# Fitting a helical minibinder to a plant 14-3-3 protein

A tyrosine stood out among the small and aliphatic side chains of this site, offering both a ring to lean against and a hydroxyl for hydrogen bonding. It belonged to the target, a 14-3-3 domain-containing protein from Pentapetalae, and its partner was a 63-residue minibinder. Every structure and outcome described here was computed, and none was measured.

Target sequence: MIAEFKVGNEHKDAAEDTMIAYKAAQDIALTELAPTHPIRLGLALNFSVFYYEILNASEKACSMAKQAFEEAIAELDTLGEESYKDSTLIMQLLRDNLILWTSDMQVLHFFK

Starting binder: MSERKRRILEQLEIFESFLESFLESLDSGDEDKGDGDLSLREIMKKVAKANSLFYDLLVEDDE

The two are predicted to dock like this:
């Protein structure tokens, strides 16, 4: 059997389980939902925050949030009237995170 | 608890509140047209699972 990785892996296992769960949800959402769907956008929001805060993968988090935001912008004509306000709210949150995260990644921190 | 954790928790709560409202809209019989998509309900369940796991990590302030 494969060598055991029990020592010091408890937090890595929990983070890996979380990543697997988000990836499973994302795989279906990318296939089934439009880029402007609020569930797809909100999933990208939370998943990117997970990358940033838990996995310390700042560039992946920014890339994910940026891609989700830009894909939604490119397909604004797919917005449903019933979800328009929800989708734009989540897009605003994605943009806010990107602004904050790129500020943190730069050597110069205007925001103090 | 840091301002970063507070912001993360707020964003999780915003999305969680949206998911609950969306599910209630589907279940209340407001319109059945959107609920014919079993894949949407499956996605929402997986999202809720992932959010719950993420929340556990945030509050799992290691010993």
């Amino acid at each position: 059997m494969i060598a055991e990785f029990k020592v010091g892996n408890e937090h890595k296992d929990a983070a890996e389980d979380t990543m697997i769960a988000y990836k499973a949800a994302q795989d279906i959402a990318l296939t089934e939902l439009a880029p402007t769907h609020p569930i797809r956008l909100g999933l990208a929001l939370n998943f990117s925050v997970f990358y940033y805060e838990i996995l310390n993968a700042s560039e992946k988090a920014c890339s994910m949030a940026k891609q989700a935001f830009e894909e939604a912008i490119a397909e604004l004509d797919t917005l449903g009237e019933e979800s328009y306000k929800d989708s734009t709210l989540i897009m605003q949150l994605l943009r806010d995170n990107l602004i904050l995260w790129t500020s943190d990644m730069q050597v110069l921190h205007f925001f103090k | 608890m840091s301002e970063r954790k507070r912001r993360i928790l707020e964003q999780l709560e915003i999305f969680e509140s949206f998911l609950e409202s969306f599910l209630e809209s589907l279940d209340s019989g407001d319109e059945d047209k959107g609920d014919g998509d079993l894949s949407l309900r499956e996605i929402m369940k997986k999202v809720a699972k992932a959010n719950s796991l993420f929340y556990d990590l945030l509050v799992e302030d290691d010993e």

That tyrosine was the target's Y22. In the starting design, it and the target's N46 formed hydrogen bonds with N51, on the second of the binder's two helices. Each mutant was made from, and compared with, the reference: the best design up to that point, initially the starting binder.

## 1. F15D/A50E

The binder's F15, on helix 1, lay against the target's I39, G42, L43 and N46, while A50, on helix 2, met the target's A21 and Y22. By the model, this mutant was far less likely to bind, and it could not be placed reliably. Burying a carboxylate means stripping away its water, so either new charge may have been costly on these largely nonpolar surfaces.

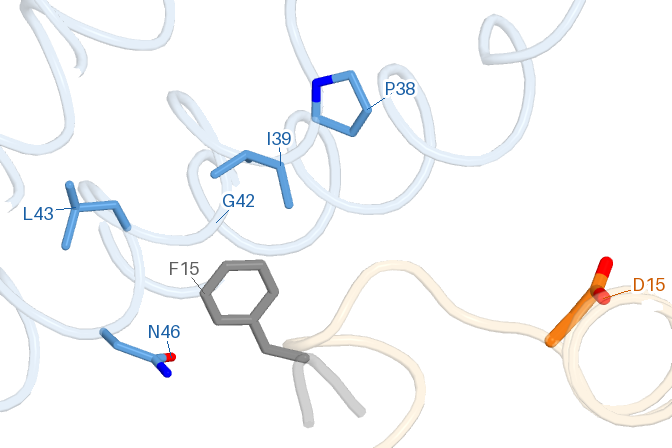
F15D, with the mutant laid onto the earlier design's pose, near target P38, I39, G42, L43 and N46 (old side chain gray, new one orange, target residues blue). These views use one predicted model apiece and draw its polar contacts as dashes; the text follows the consensus of the predictions, so the two can differ.

## 2. Q11G/S39R/A50Y

On the binder, Q11 hydrogen-bonded to the target's N97, S39 touched its E32, and A50 faced its A21 and Y22. The model rated the mutant less likely to bind and left its position uncertain. Glycine removes the bonding side chain and loosens a helix, while tyrosine may have overfilled alanine's space.

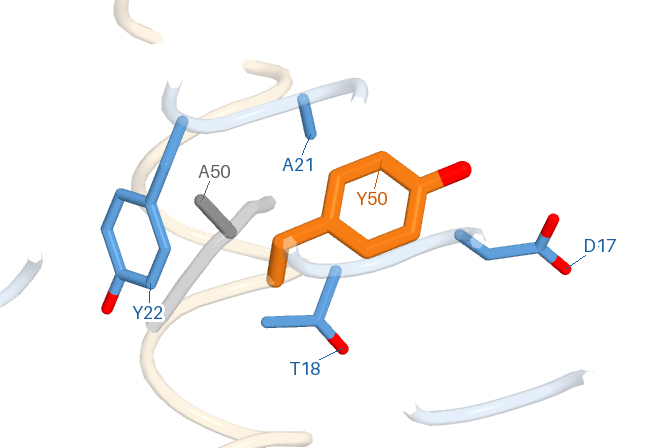
A50Y beside target D17, T18, A21 and Y22.

## 3. F22E/F54L

The binder's F22 touched the target's I39, and its F54 sat among the target's Y22, V49, F50 and I54. This mutant was more likely to bind, by the model, and became the reference. L54 kept the ring's partners and added the target's N46, while E22 came close to the like charge of the target's D86. Leucine may have fitted well enough to outweigh that repulsion, but neither mutation was tested alone.

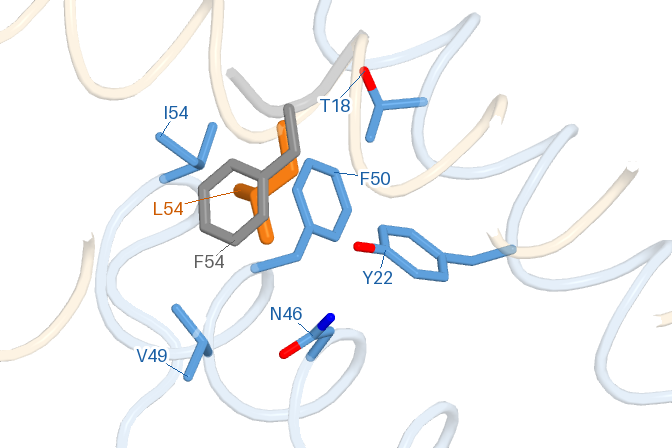
F54L among target Y22, N46, V49, F50 and I54.

## 4. L54Y/L58F

Further along helix 2 from the newly installed L54, the binder's L58 rested on the target's E53 and I54. Binding became less likely in the model. Y54 lost leucine's contact with the target's N46, and F58 found no steady partner. Rigid rings probably suited this stretch less well than aliphatic chains.

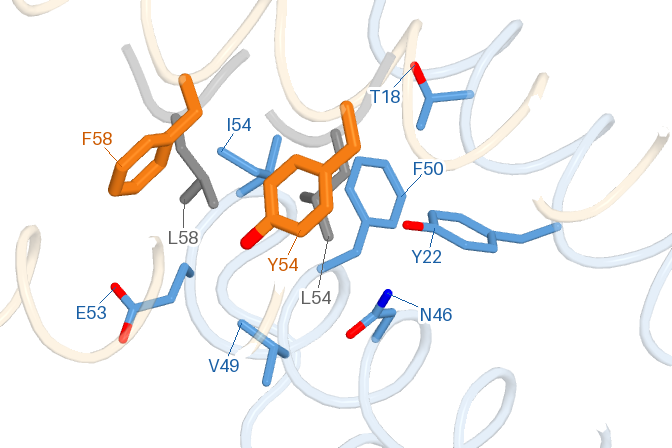
L54Y/L58F near target Y22, N46, V49, F50, E53 and I54.

## 5. D37E/L53V

The binder's D37 had no lasting contact, and its L53 touched the target's T18. The prediction was a lower likelihood of binding. E37 stayed free, V53 met the target's A14 instead, and the binder's A50 lost the target's A21. Valine, shorter and less comfortable in a helix, may have disturbed how helix 2 lay.

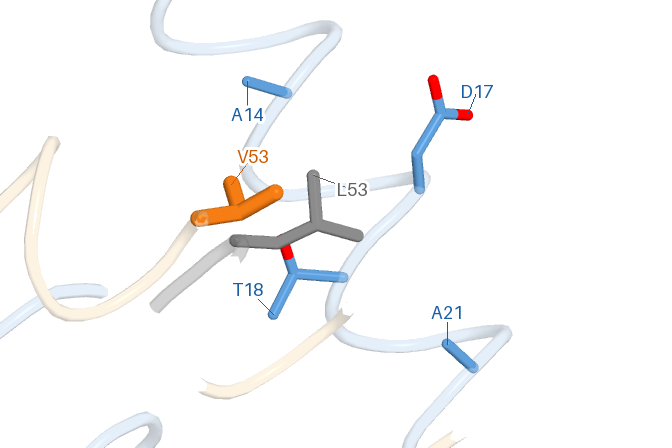
L53V beside target A14, D17, T18 and A21.

## 6. I8R/L40M/L57W

The binder's I8 leaned on the target's E53, and L40 only grazed the target's L33, H37 and I39. Binder L57 nestled among target H11, A14, A15, T18, F50 and I54. The mutant proved much less likely to bind in the model, with no dependable placement. Tryptophan may have been too large for that enclosure, though the other mutations could have contributed.

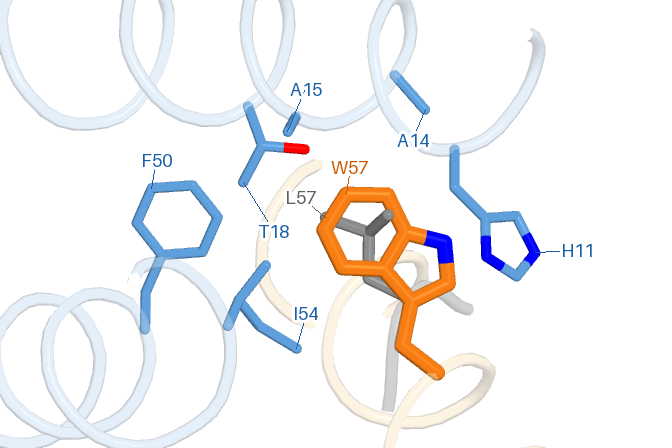
L57W among target H11, A14, A15, T18, F50 and I54.

## 7. F15H/K46R

In this reference, the binder's F15 touched the target's I39, G42 and I90, and its K46 lay along the target's A25 and I28. The model judged binding less likely. H15 gained a hydrogen bond to the target's N46 but left both isoleucines, and R46 exchanged the target's I28 for A24. The new bond apparently did not repay the lost hydrophobic contact.

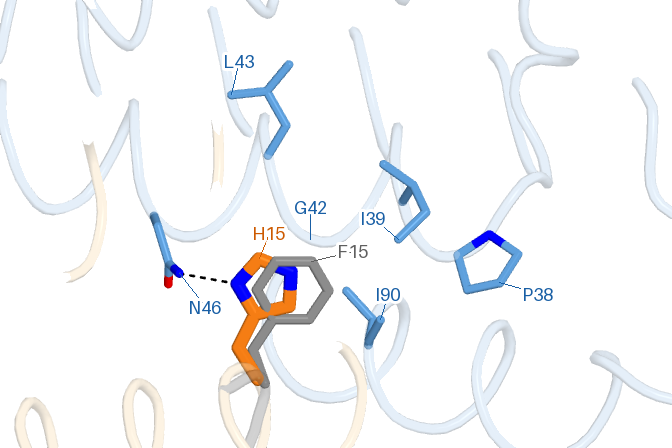
F15H near target I39, G42, N46 and I90.

## 8. D37E/V47P

The binder's D37 stood clear of the target, whereas V47, within helix 2, touched the target's L43. The modelled likelihood of binding fell sharply, and no trustworthy arrangement emerged. Proline was the probable cause, since it lacks the backbone NH that a helix needs.

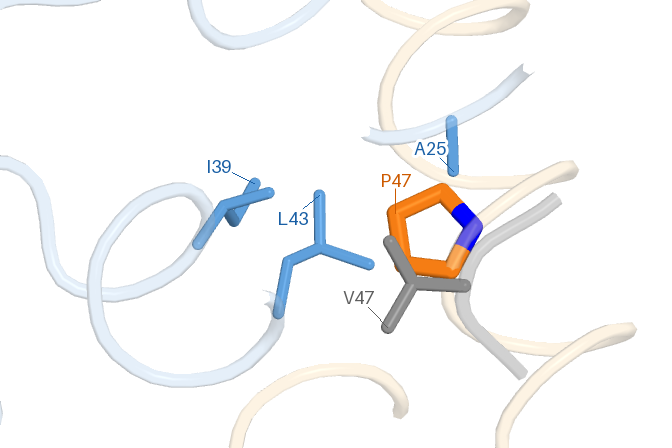
V47P near target A25, I39 and L43.

## 9. L12K/F18K/M44Q

The binder's L12 met the target's N46, F18 covered its P38, I39 and D86, and M44 also touched its I39. By the model, the mutant was less likely to bind. K18 formed a salt bridge with the target's D86 but lost I39, Q44 lost steady contact, and K12 only brushed the target's N46. An exposed ion pair was probably poor compensation for the nonpolar packing given up.

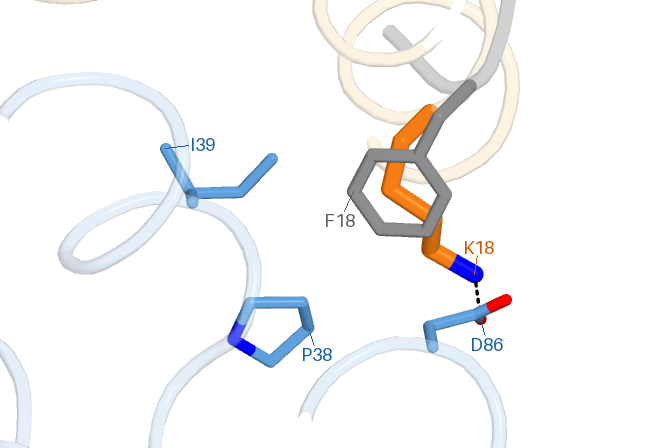
F18K beside target P38, I39 and D86.

## 10. Q11Y/L19F/L54M

The binder's Q11 bonded to the target's N97 and touched its L45 and L93, while L19 skimmed its I39. Binder L54 occupied the pocket beside target Y22 and F50. Binding was predicted to be far less likely, and the model settled on no clear complex. Losing the glutamine amide may have mattered, as may crowding by the added rings.

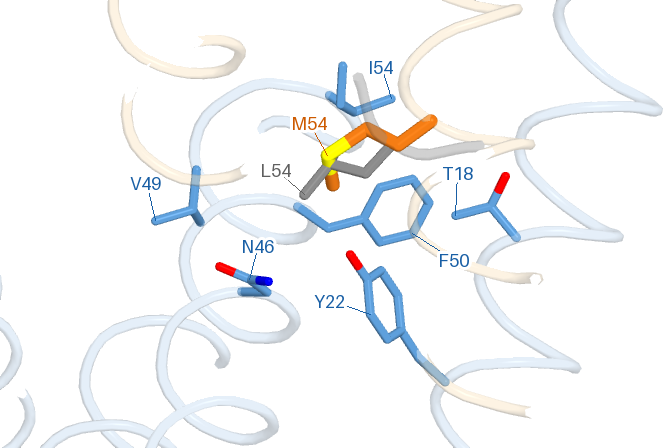
L54M among target Y22, N46, V49, F50 and I54.

## 11. K33R/L57M

The binder's K33 lay in a loop without a steady partner, and L57 filled the hollow running from the target's H11 to its I54. The model found the mutant about as likely to bind as the reference, which was retained. R33 remained free, and M57 reproduced leucine's contacts. The hollow seemed to accept a flexible nonpolar chain of similar size.

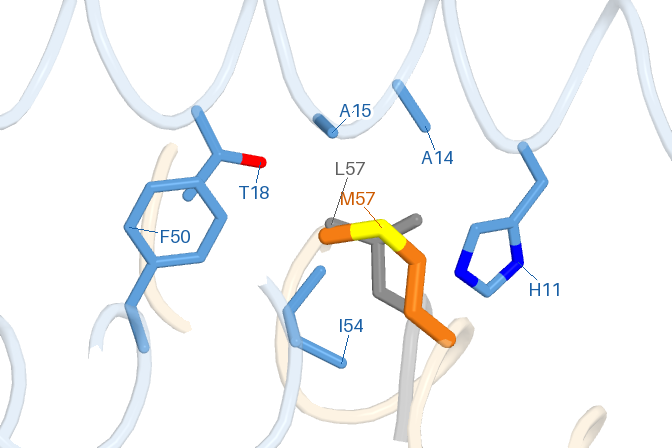
L57M among target H11, A14, A15, T18, F50 and I54.

## 12. Q11L/F18Q/I43M

The binder's Q11 bonded to target N97, F18 covered target P38, I39 and D86, and I43 touched target I28, A29, E32 and L33. This combination was far less likely to bind, by the model, which could not position it with confidence. Leucine cannot replace an amide's hydrogen bond, and glutamine is a poor substitute for a nonpolar ring, but the individual effects were unresolved.

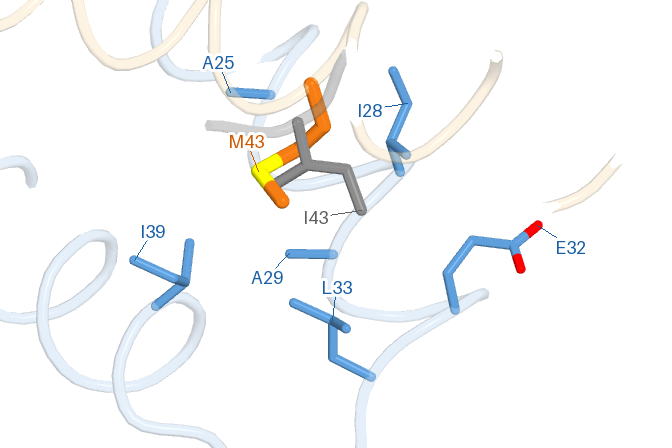
I43M near target I28, A29, E32 and L33.

## 13. I43L/L58I/D61Q

The binder's I43 sat against target I28, A29, E32 and L33, and L58 against target E53 and I54. Binder D61, in the tail, hardly reached target H11 and E53. The predicted likelihood of binding rose, and this mutant became the reference.

L43 of the binder left the target's charged E32 and gained its A25 and I39. I58 kept the same partners, and Q61 hydrogen-bonded to the backbone of the target's E53. Better nonpolar packing and the removal of an acid near an acid were both plausible contributors.

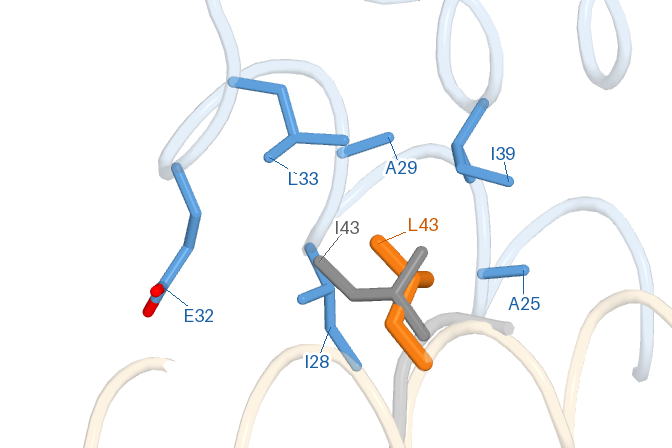
I43L among target A25, I28, A29, L33 and I39.

## 14. M44I/V47Q

The binder's M44 touched the target's I39, and V47 touched the target's L43. The model made this mutant less likely to bind. Both contacts survived, and Q47 added a hydrogen bond to the backbone of target L43, but the binder's Q11 lost the target's L45 and N97. Accommodating the longer polar chain may have shifted helix 1.

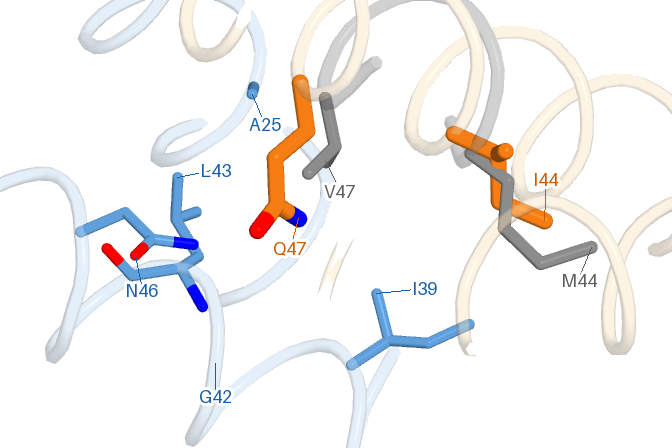
V47Q/M44I near target I39, G42, L43 and N46.

## 15. D32P/G36R

Neither the binder's D32, in the loop, nor G36, early in helix 2, had a steady partner. The modelled chance of binding was essentially unchanged, and the reference stayed. Both new residues also stood clear of the target, which probably explained the tolerance.

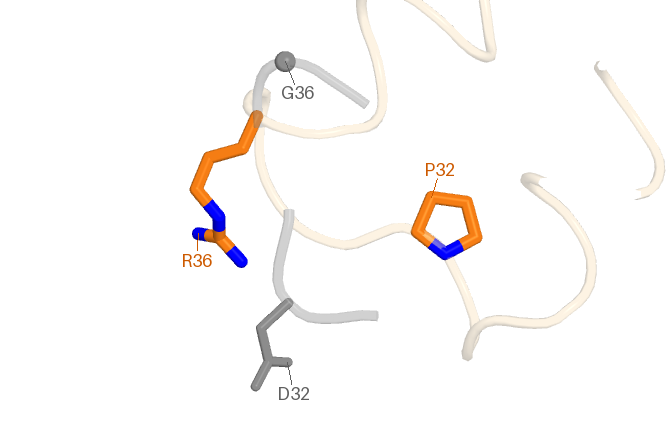
G36R/D32P, with the old binder laid onto the new pose and no target residue close enough to be drawn.

## 16. F15Q/F18I/L43Q

The binder's F15, F18 and L43 all touched the target's I39 along with neighbouring surfaces. The mutant came out less likely to bind in the model. None of the replacements reached I39, although Q43 hydrogen-bonded to the backbone of the target's A29. Thinning the nonpolar cover over that isoleucine probably cost more than the bond returned.

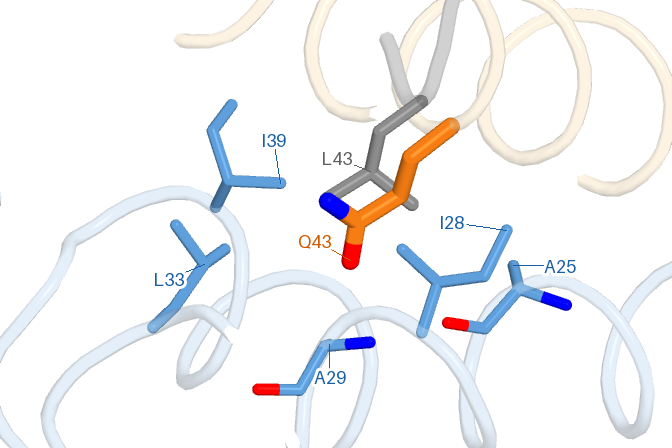
L43Q near target A25, I28, A29, L33 and I39.

## 17. F15Q/G36R/D62N

The binder's F15 lay on target I39, G42 and I90, while G36 and D62 had no lasting contacts. Binding was less likely, according to the model. Q15 traded the ring's packing for a hydrogen bond to the target's N46, and the binder's Q11 lost its bond to N97. Since R36 and N62 stayed clear, F15Q was the likeliest cause.

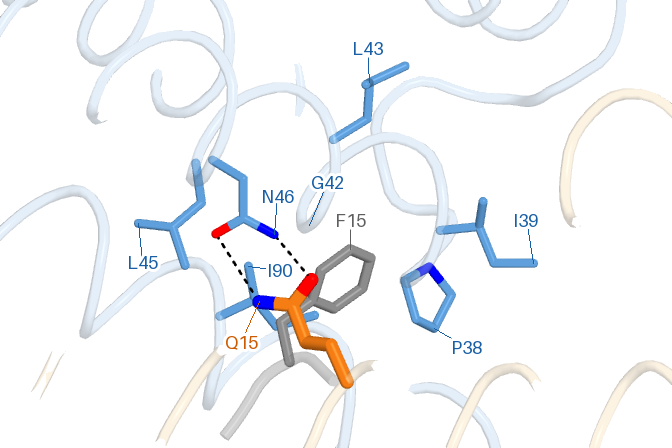
F15Q near target I39, G42, N46 and I90.

## 18. Q11R/K46S

The binder's Q11 touched the target's L45 and bonded to its N97, and K46 lay along the target's I28. The model considered this mutant far less likely to bind. R11 kept a bond to N97 but moved from target L45 to L93, and S46 only grazed target A25. These modest contact changes did not explain so large a drop.

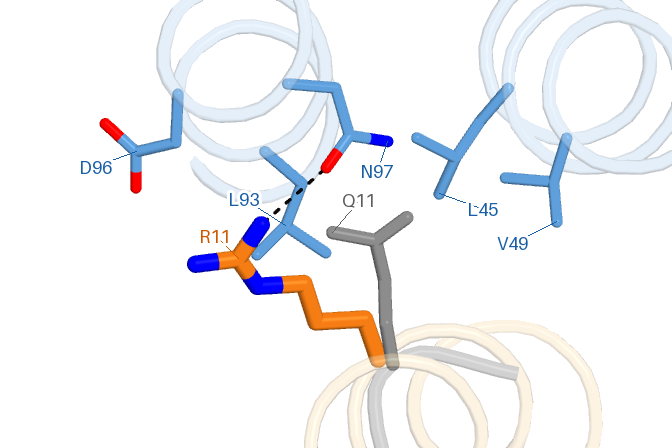
Q11R near target L45, L93, D96 and N97.

## 19. F15L/L40I

The binder's F15 spanned target I39, G42 and I90, while L40 lightly brushed target L33, H37 and I39. The likelihood of binding declined in the model. L15 retained only G42, and I40 remained marginal. Hydrophobicity alone seemed insufficient, as leucine lacked the ring's reach.

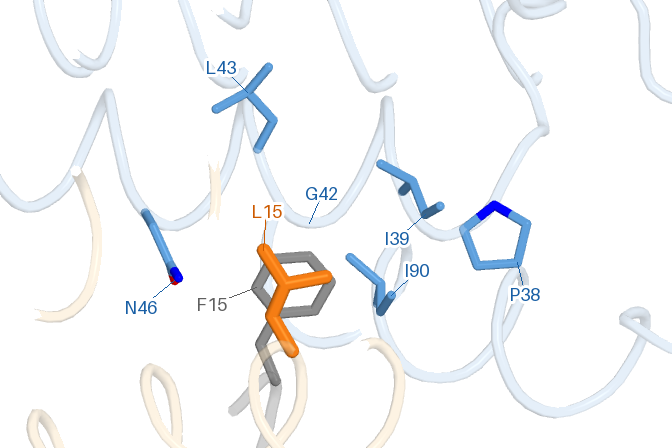
F15L near target I39, G42, L43 and I90.

## What the predictions favored

The best design was mutant 13, carrying F22E/I43L/F54L/L58I/D61Q. By the model, it was far more likely to bind than the starting binder, and its interface was predicted with confidence.

Final binder: MSERKRRILEQLEIFESFLESELESLDSGDEDKGDGDLSLRELMKKVAKANSLLYDLIVEQDE

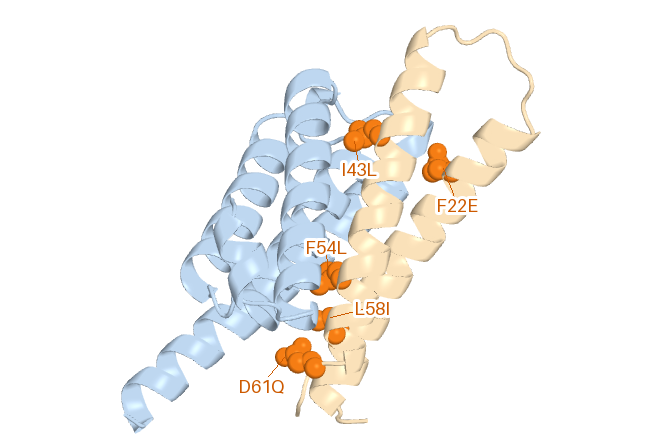
The whole final complex, with the target pale blue, the binder pale orange and the side chains that differ from the start as orange spheres.

On helix 1, the predictions favored phenylalanine at binder positions 15 and 18, covering the target's I39 and its neighbours. They also favored glutamine at position 11, facing the target's N97. Every mutant that replaced one of these fared worse, though always in company with other mutations.

On helix 2, they favored aliphatic side chains: leucine at 43 against the target's A25, I28, A29, L33 and I39, leucine at 54 beside its Y22 and F50, and leucine or methionine at 57. Methionine at 44, valine at 47, alanine at 50, leucine at 53 and isoleucine at 58 completed this face. Polar contacts accompanied the packing, from binder N51 to target Y22 and N46, and from binder R4 and Q61 to target E53. The loop region at binder positions 32, 33 and 36 tolerated change.

The predictions argued against large rings at binder positions 50, 54, 57 and 58, proline within helix 2, and charges buried against nonpolar surfaces. Above all, they disfavored giving up hydrophobic cover around the target's I39 for a new hydrogen bond or salt bridge.